Fitting an antibody Fv to an IS110-like transposase domain

A surface that mixes leucines and a phenylalanine with lysines, threonines and an aspartate poses an awkward chemical problem. A binder gains by covering the greasy side chains, but pays for any polar group that it strips of water and leaves without a partner. The site here was such a surface, formed by helix, strand and loop residues of a bacterial transposase IS110-like N-terminal domain-containing protein, and the binder was an antibody Fv. All structures were modelled, and the effect of each edit on binding was computed rather than measured.

Target sequence: MTESSDYESVQVFIGVDAGKDTRHAVAVNRSGKCLFDKTLPNDETTLRLLISDLKLHGQILLVVDQPATIGA

Starting Fv: VH: EVQLVESGGGLVQPGGSLRLSCAASGFAFNELTMNWVRQAPGKGLEWVGQIGDSDNDYTTHYAESVKGRFTISRDDSKNSLYLQMNSLKTEDTAVYYCARDGFVSDSPDYWGQGTTVTVSS VL: DIVMTQTPLSLSVTPGQPASISCKSSQSLVNDDGYNLLNWVLQKPGQSPQRLIYEASDRDSGVPDRFSGSGSGTDFTLKISRVEAEDVGVYYCMQNYGDTTFGQGTKLEIK

Folding the sequences together gives this model.
């Protein structure tokens, strides 16, 4: 039995390393080509617009790396 | 949805000046290189120049035909691109388009509707 | 400046038939990563230009698969496998290896 998974249909992979003031965002396609590598403002509107643009190139997987916190 | 809207075109005499504007919306304007492209009546497309984003220190590049006469600027707080045209010549008569570079491709992927500049005595 | 030369400059095609447009550059358009920085742009009558293909062969979103780009280095081709009435307009090749330049344009008409 073969199942198609959401991961196998992903065409654009975006990694975001979220710092306190800025974000570093890297997007690659399934063949490993770098689509962009930018430092962005830490602004949800900018990220949303970027994601919307990249969706024109296929299904997206977004991975966000947040700073570690000690305690609460 | 991406929108680019040019304005400021009109009739001007040779030697005159004109300033064009392009209002952008629906994308992260401050992260993209922006271009001006023109098209003389009945002719093909001609790139005028570009201005980079802040990561490129807003570096400008110009076609040889406009160097020294045209200046491209941008205001990221207003999502606006500008073209200051000085010492205008009749051969500058054209429809002027603003166009953004794509995130993926670094070449113009979306274009406005254009604004018409007529340089005539 | 990089000179872009298109042939033919005018093309009249029966609906349903293929079309092919050639673009030659005065120097190689291959960047350090091996990508050909050549684009195809269509301007339909009365409309603004729209990009169809970037990096020689990659279709933009919404562009029908009957459009295909090929070539490398200095020689590039745009093919339309089955021309439709909506395909009429002027096609430009456009390089972004250096400061952007366009070919002269190829006018596609239906006969």

HC and LC mark the binder's heavy and light chains, and numbering runs sequentially along each chain shown, without an antibody scheme. In the starting model, HC E31, HC D53 and HC D55 formed salt bridges with target K38. In CDR-H3, HC F103 lay against target L50 and D53, HC V104 against target L35 and H57, and HC R100 paired with target D53. LC Y35 and LC E55 met target K33. Each design was made from the running best, initially this Fv, and compared with it.

The first design carried HC D55N in CDR-H2, and on this prediction the edit would make binding weaker. The aspartate had paired with K38 on the target's strand, and asparagine kept its shape without its charge. Losing that salt bridge was a plausible cause, but the variant could not be placed reliably on the target, so its contacts were unknown.

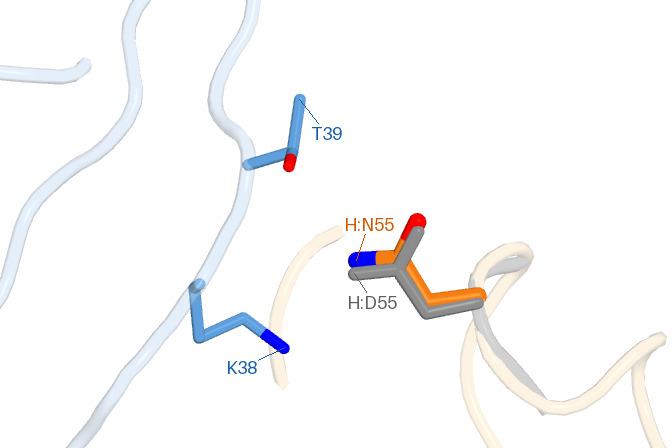
HC D55N overlaid on the earlier pose near target K38 and T39, with the old side chain gray, the new one orange and target residues blue. In every panel, a dashed line is a polar contact in that particular model; the discussion ignores those that don't recur across predictions.

LC E55R, in CDR-L2, appeared in the calculation to impair binding. The glutamate had formed a salt bridge with K33 in a target loop. Arginine would put one positive charge beside another, so repulsion was a reasonable inference, although no dependable pose emerged to confirm it. The glutamate stayed.

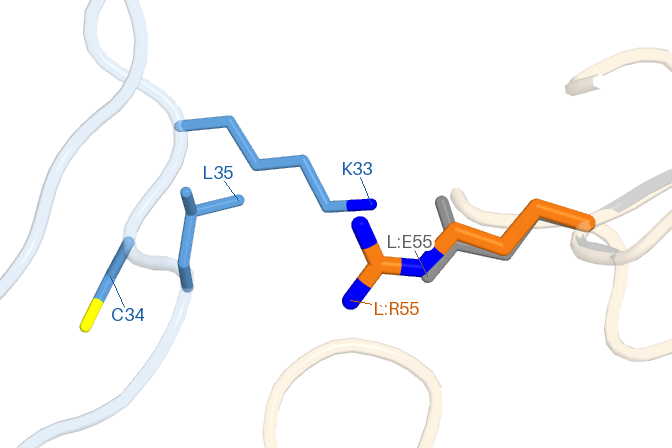
LC E55R overlaid on the earlier pose, with target K33, C34 and L35.

The HC F103Y form of the binder was predicted to grip the target less tightly. The phenylalanine had rested on L50 and D53 of the target helix. Tyrosine added a hydroxyl that may have been hard to accommodate there, but the modelled complex was too uncertain to show where it went.

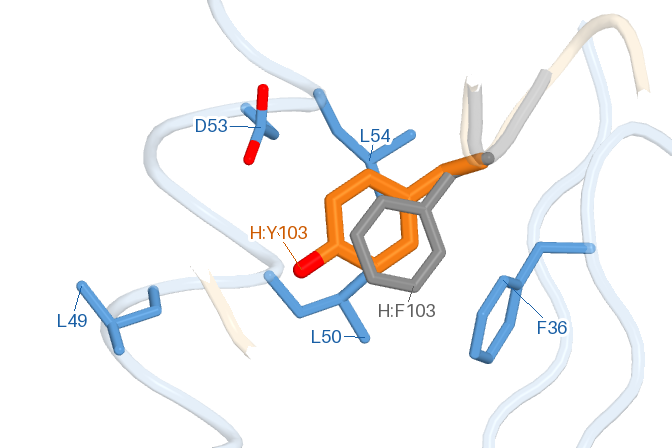
HC F103Y with target F36, L49, L50, D53 and L54.

With HC F103N in place, computed binding was weaker than for the running best. A small polar amide would presumably be a poor substitute for the ring against target L50, though again the model settled on no trustworthy arrangement. The starting Fv remained the running best.

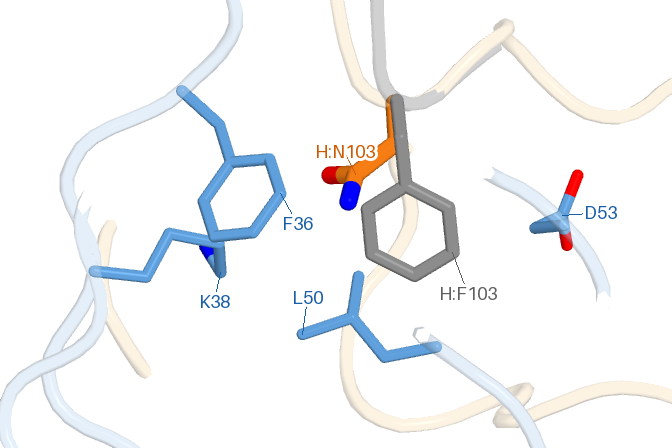
HC F103N overlaid on the earlier pose, with target F36, K38, L50 and D53.

Next came HC E31I in CDR-H1, which by this prediction would make binding stronger. The glutamate had lain against target K38 and L40, holding the lysine through a salt bridge and a backbone hydrogen bond. Isoleucine gave up those polar links, stayed against both residues and also reached target F36 and T46. Elsewhere, HC A28 came against target T46, while LC S61 left target L56. Burying a branched hydrocarbon among nonpolar groups probably repaid more than the charge pair had. This design became the running best.

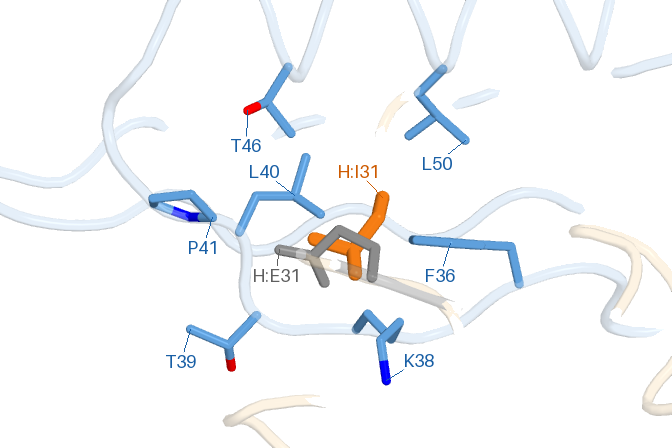
HC E31I with target F36, K38, T39, L40, P41, T46 and L50.

HC D55N, now made alongside HC I31, appeared to improve modelled binding. In place of the salt bridge to target K38, the asparagine nestled against target K38 and T39 and hydrogen bonded to the threonine's backbone. Position HC 31 also recovered its backbone hydrogen bond to target K38. The same edit had done harm alongside HC E31, so its value depended on that second position. Perhaps isoleucine had seated the loops where the amide could reach the strand. Both edits were carried forward.

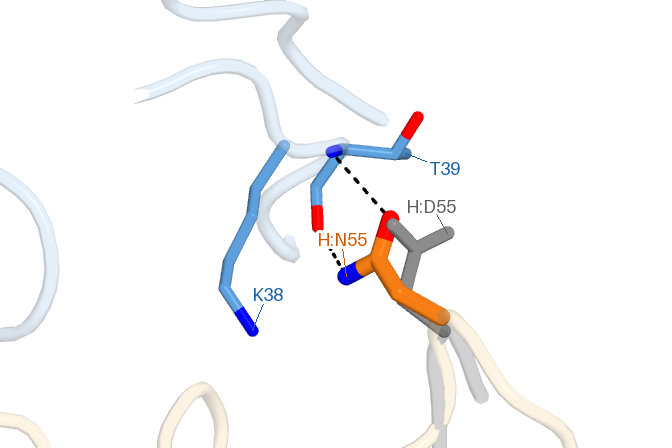
HC D55N with target K38 and T39.

The LC Y54V form, altered in the framework, was expected to hold the target less tightly. By this stage the tyrosine only grazed target H57, and valine made no lasting contact with the target. So marginal a contact hardly explained the result, and the ring may also have supported nearby binder loops. Tyrosine was retained.

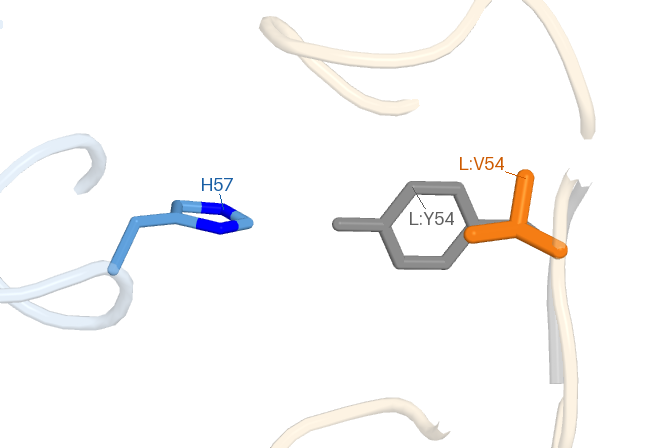
LC Y54V with target H57.

With HC N55T in place, predicted binding was far weaker than for the running best. Threonine still touched target T39, but lost the hydrogen bond to its backbone and the contact with target K38. The salt bridge from HC D53 to target K38 went too, and a new one from LC D58 to target K33 evidently did not compensate. The shorter, branched side chain probably could not reach the strand as the amide had, so asparagine stayed.

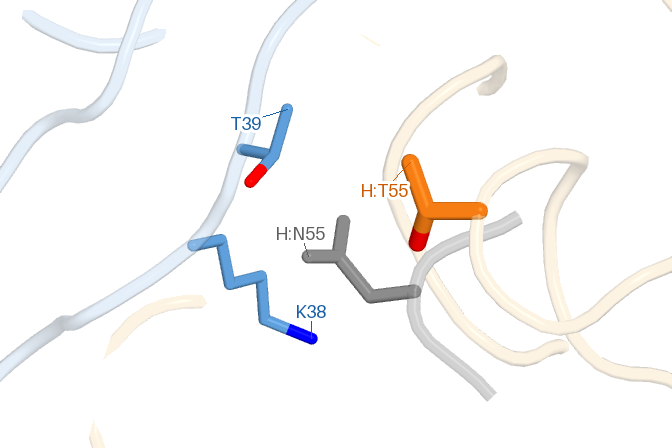
HC N55T with target K38 and T39.

On the prediction for LC Y35D, in CDR-L1, binding would be little different. The tyrosine had leaned on target K33, and the aspartate formed a salt bridge with it instead. The two ways of engaging a lysine seemed roughly equal in value here, and the running best was unchanged.

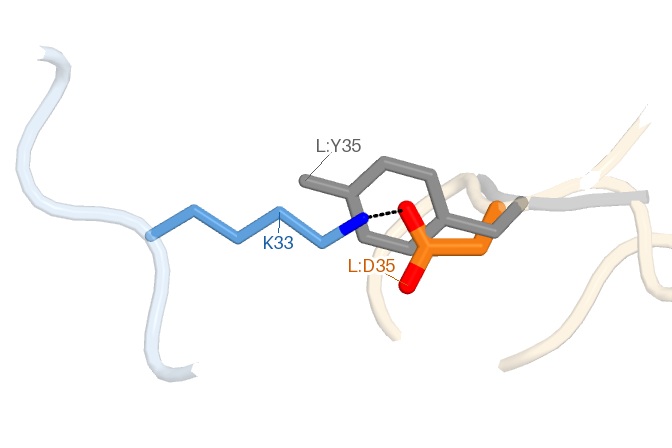
LC Y35D with target K33.

HC N30S, in CDR-H1, appeared to have no real effect on computed binding. The asparagine had hydrogen bonded to target T46, whereas serine merely brushed target P41 and T46. That bond was apparently worth little, as often happens when water can take a partner's place. The edit was not kept.

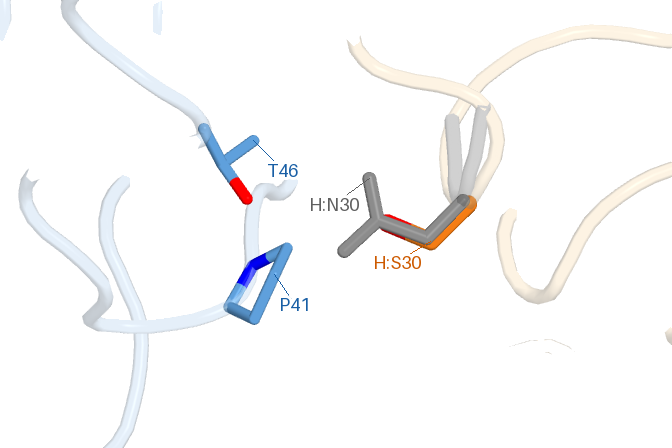
HC N30S with target P41 and T46.

The HC A28S form, edited in the same loop, was predicted to grip less tightly. Alanine had sat against target T46, and serine preserved that contact while adding a hydrogen bond to the threonine's backbone. The contacts alone did not account for the loss, but taking the hydroxyl out of water may have cost more than the bond returned. Alanine remained.

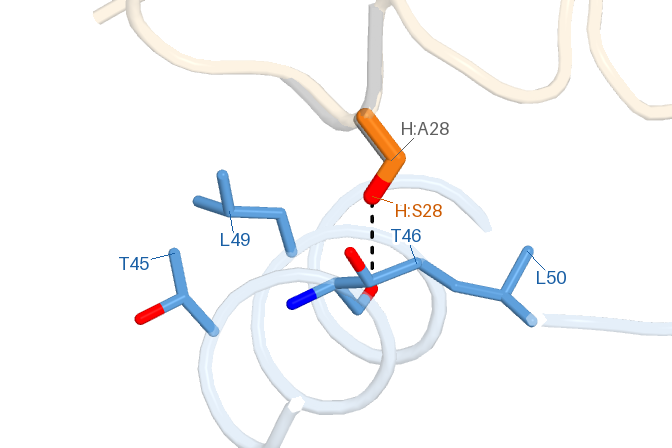
HC A28S with target T45, T46, L49 and L50.

With HC F103R in place, modelled binding was far weaker than for the running best. The phenylalanine by now touched target F36, L50 and D53, and arginine lay against the very same residues, with no salt bridge to the aspartate. The likely penalty was an unpaired charge in largely hydrophobic surroundings. The edit was dropped.

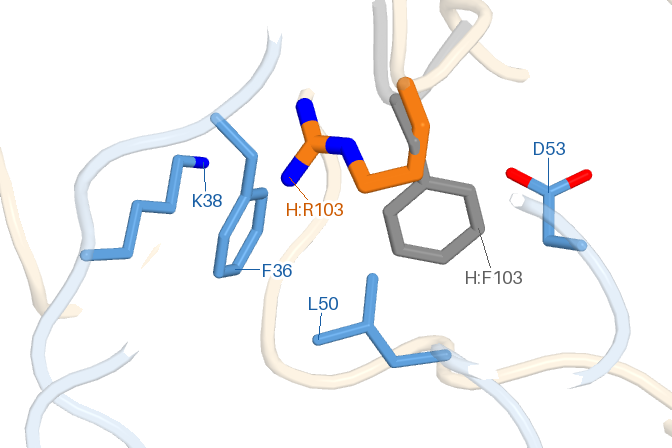
HC F103R with target F36, K38, L50 and D53.

As computed, LC D32E in CDR-L1 would leave binding about the same. Neither the aspartate nor the longer glutamate made a persistent contact with the target, so an extra methylene presumably had nothing to act on. The running best stood.

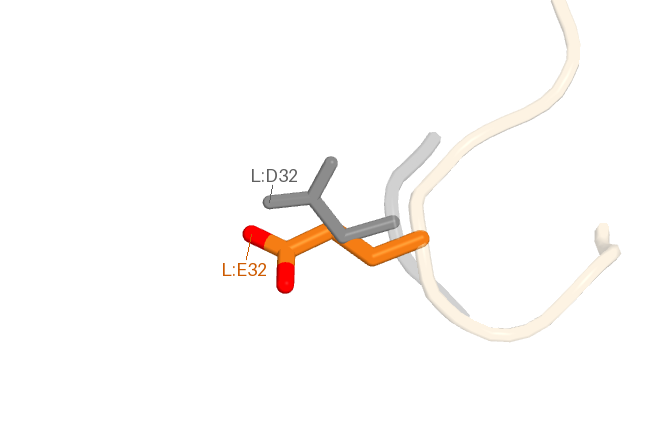
LC D32E, with no target residue near enough to be drawn.

HC G26W, in CDR-H1, appeared to make essentially no difference to predicted binding. Glycine had only skimmed target L49, and tryptophan, for all its bulk, did no more. The position seemed too peripheral for a large ring to find useful packing, and glycine was kept.

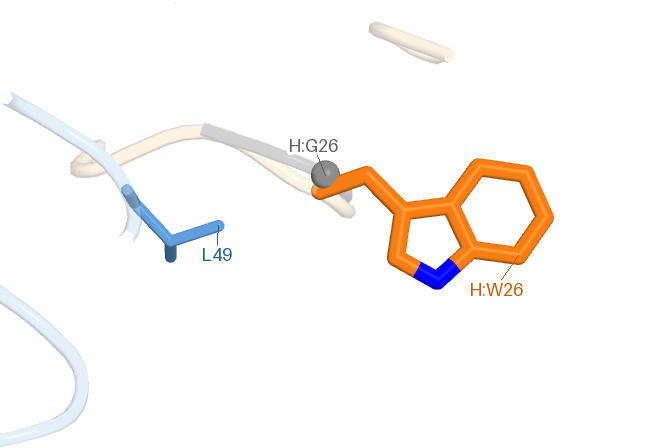
HC G26W with target L49.

The HC F103V form was predicted to grip the target more tightly. Valine kept the ring's contacts with target F36 and D53 and exchanged target L50 for L54, while HC I31 picked up target L50. A compact hydrocarbon may have fitted better between strand and helix and left room for the isoleucine. That reading also suited the earlier edits here, since tyrosine and arginine were bulky and carried polar groups, and asparagine was small but polar. The edit was kept.

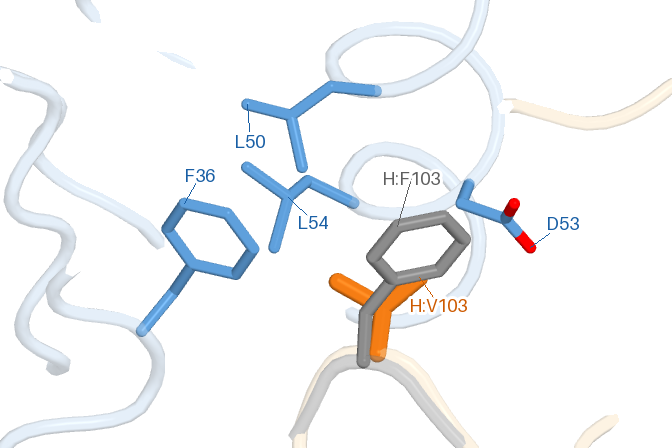
HC F103V with target F36, L50, D53 and L54.

The best design overall therefore combined HC E31I, HC D55N and HC F103V. Its predicted binding was far better than that of the starting Fv, although the interface was modelled with only moderate confidence.

Final Fv: VH: EVQLVESGGGLVQPGGSLRLSCAASGFAFNILTMNWVRQAPGKGLEWVGQIGDSNNDYTTHYAESVKGRFTISRDDSKNSLYLQMNSLKTEDTAVYYCARDGVVSDSPDYWGQGTTVTVSS VL: DIVMTQTPLSLSVTPGQPASISCKSSQSLVNDDGYNLLNWVLQKPGQSPQRLIYEASDRDSGVPDRFSGSGSGTDFTLKISRVEAEDVGVYYCMQNYGDTTFGQGTKLEIK

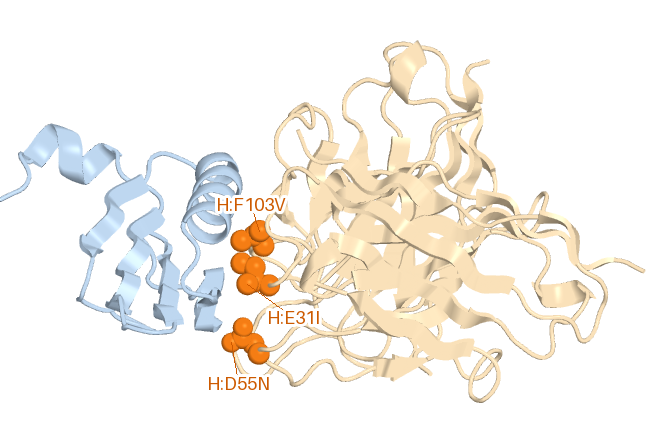
The whole final complex, with the target pale blue, the binder pale orange and side chains that differ from the start as orange spheres.

Taken together, the predictions favored branched aliphatic side chains over the target's hydrophobic patch, with isoleucine at HC 31 and valine at HC 103 sharing target F36, L40, L50 and L54, and HC V104 covering target L35 and H57. Along the strand they favored asparagine at HC 55, bonded to the backbone of target T39, provided HC I31 was present. Salt bridges completed the interface, from HC D53 to target K38, HC R100 to target D53 and LC E55 to target K33, though only the last was probed by an edit. The predictions also preferred keeping alanine at HC 28 and tyrosine at LC 54, and were indifferent to the edits tried at HC 26, HC 30, LC 32 and LC 35. They argued against a positive charge at LC 55 and polar side chains at HC 103, and most strongly against arginine at HC 103 and threonine at HC 55.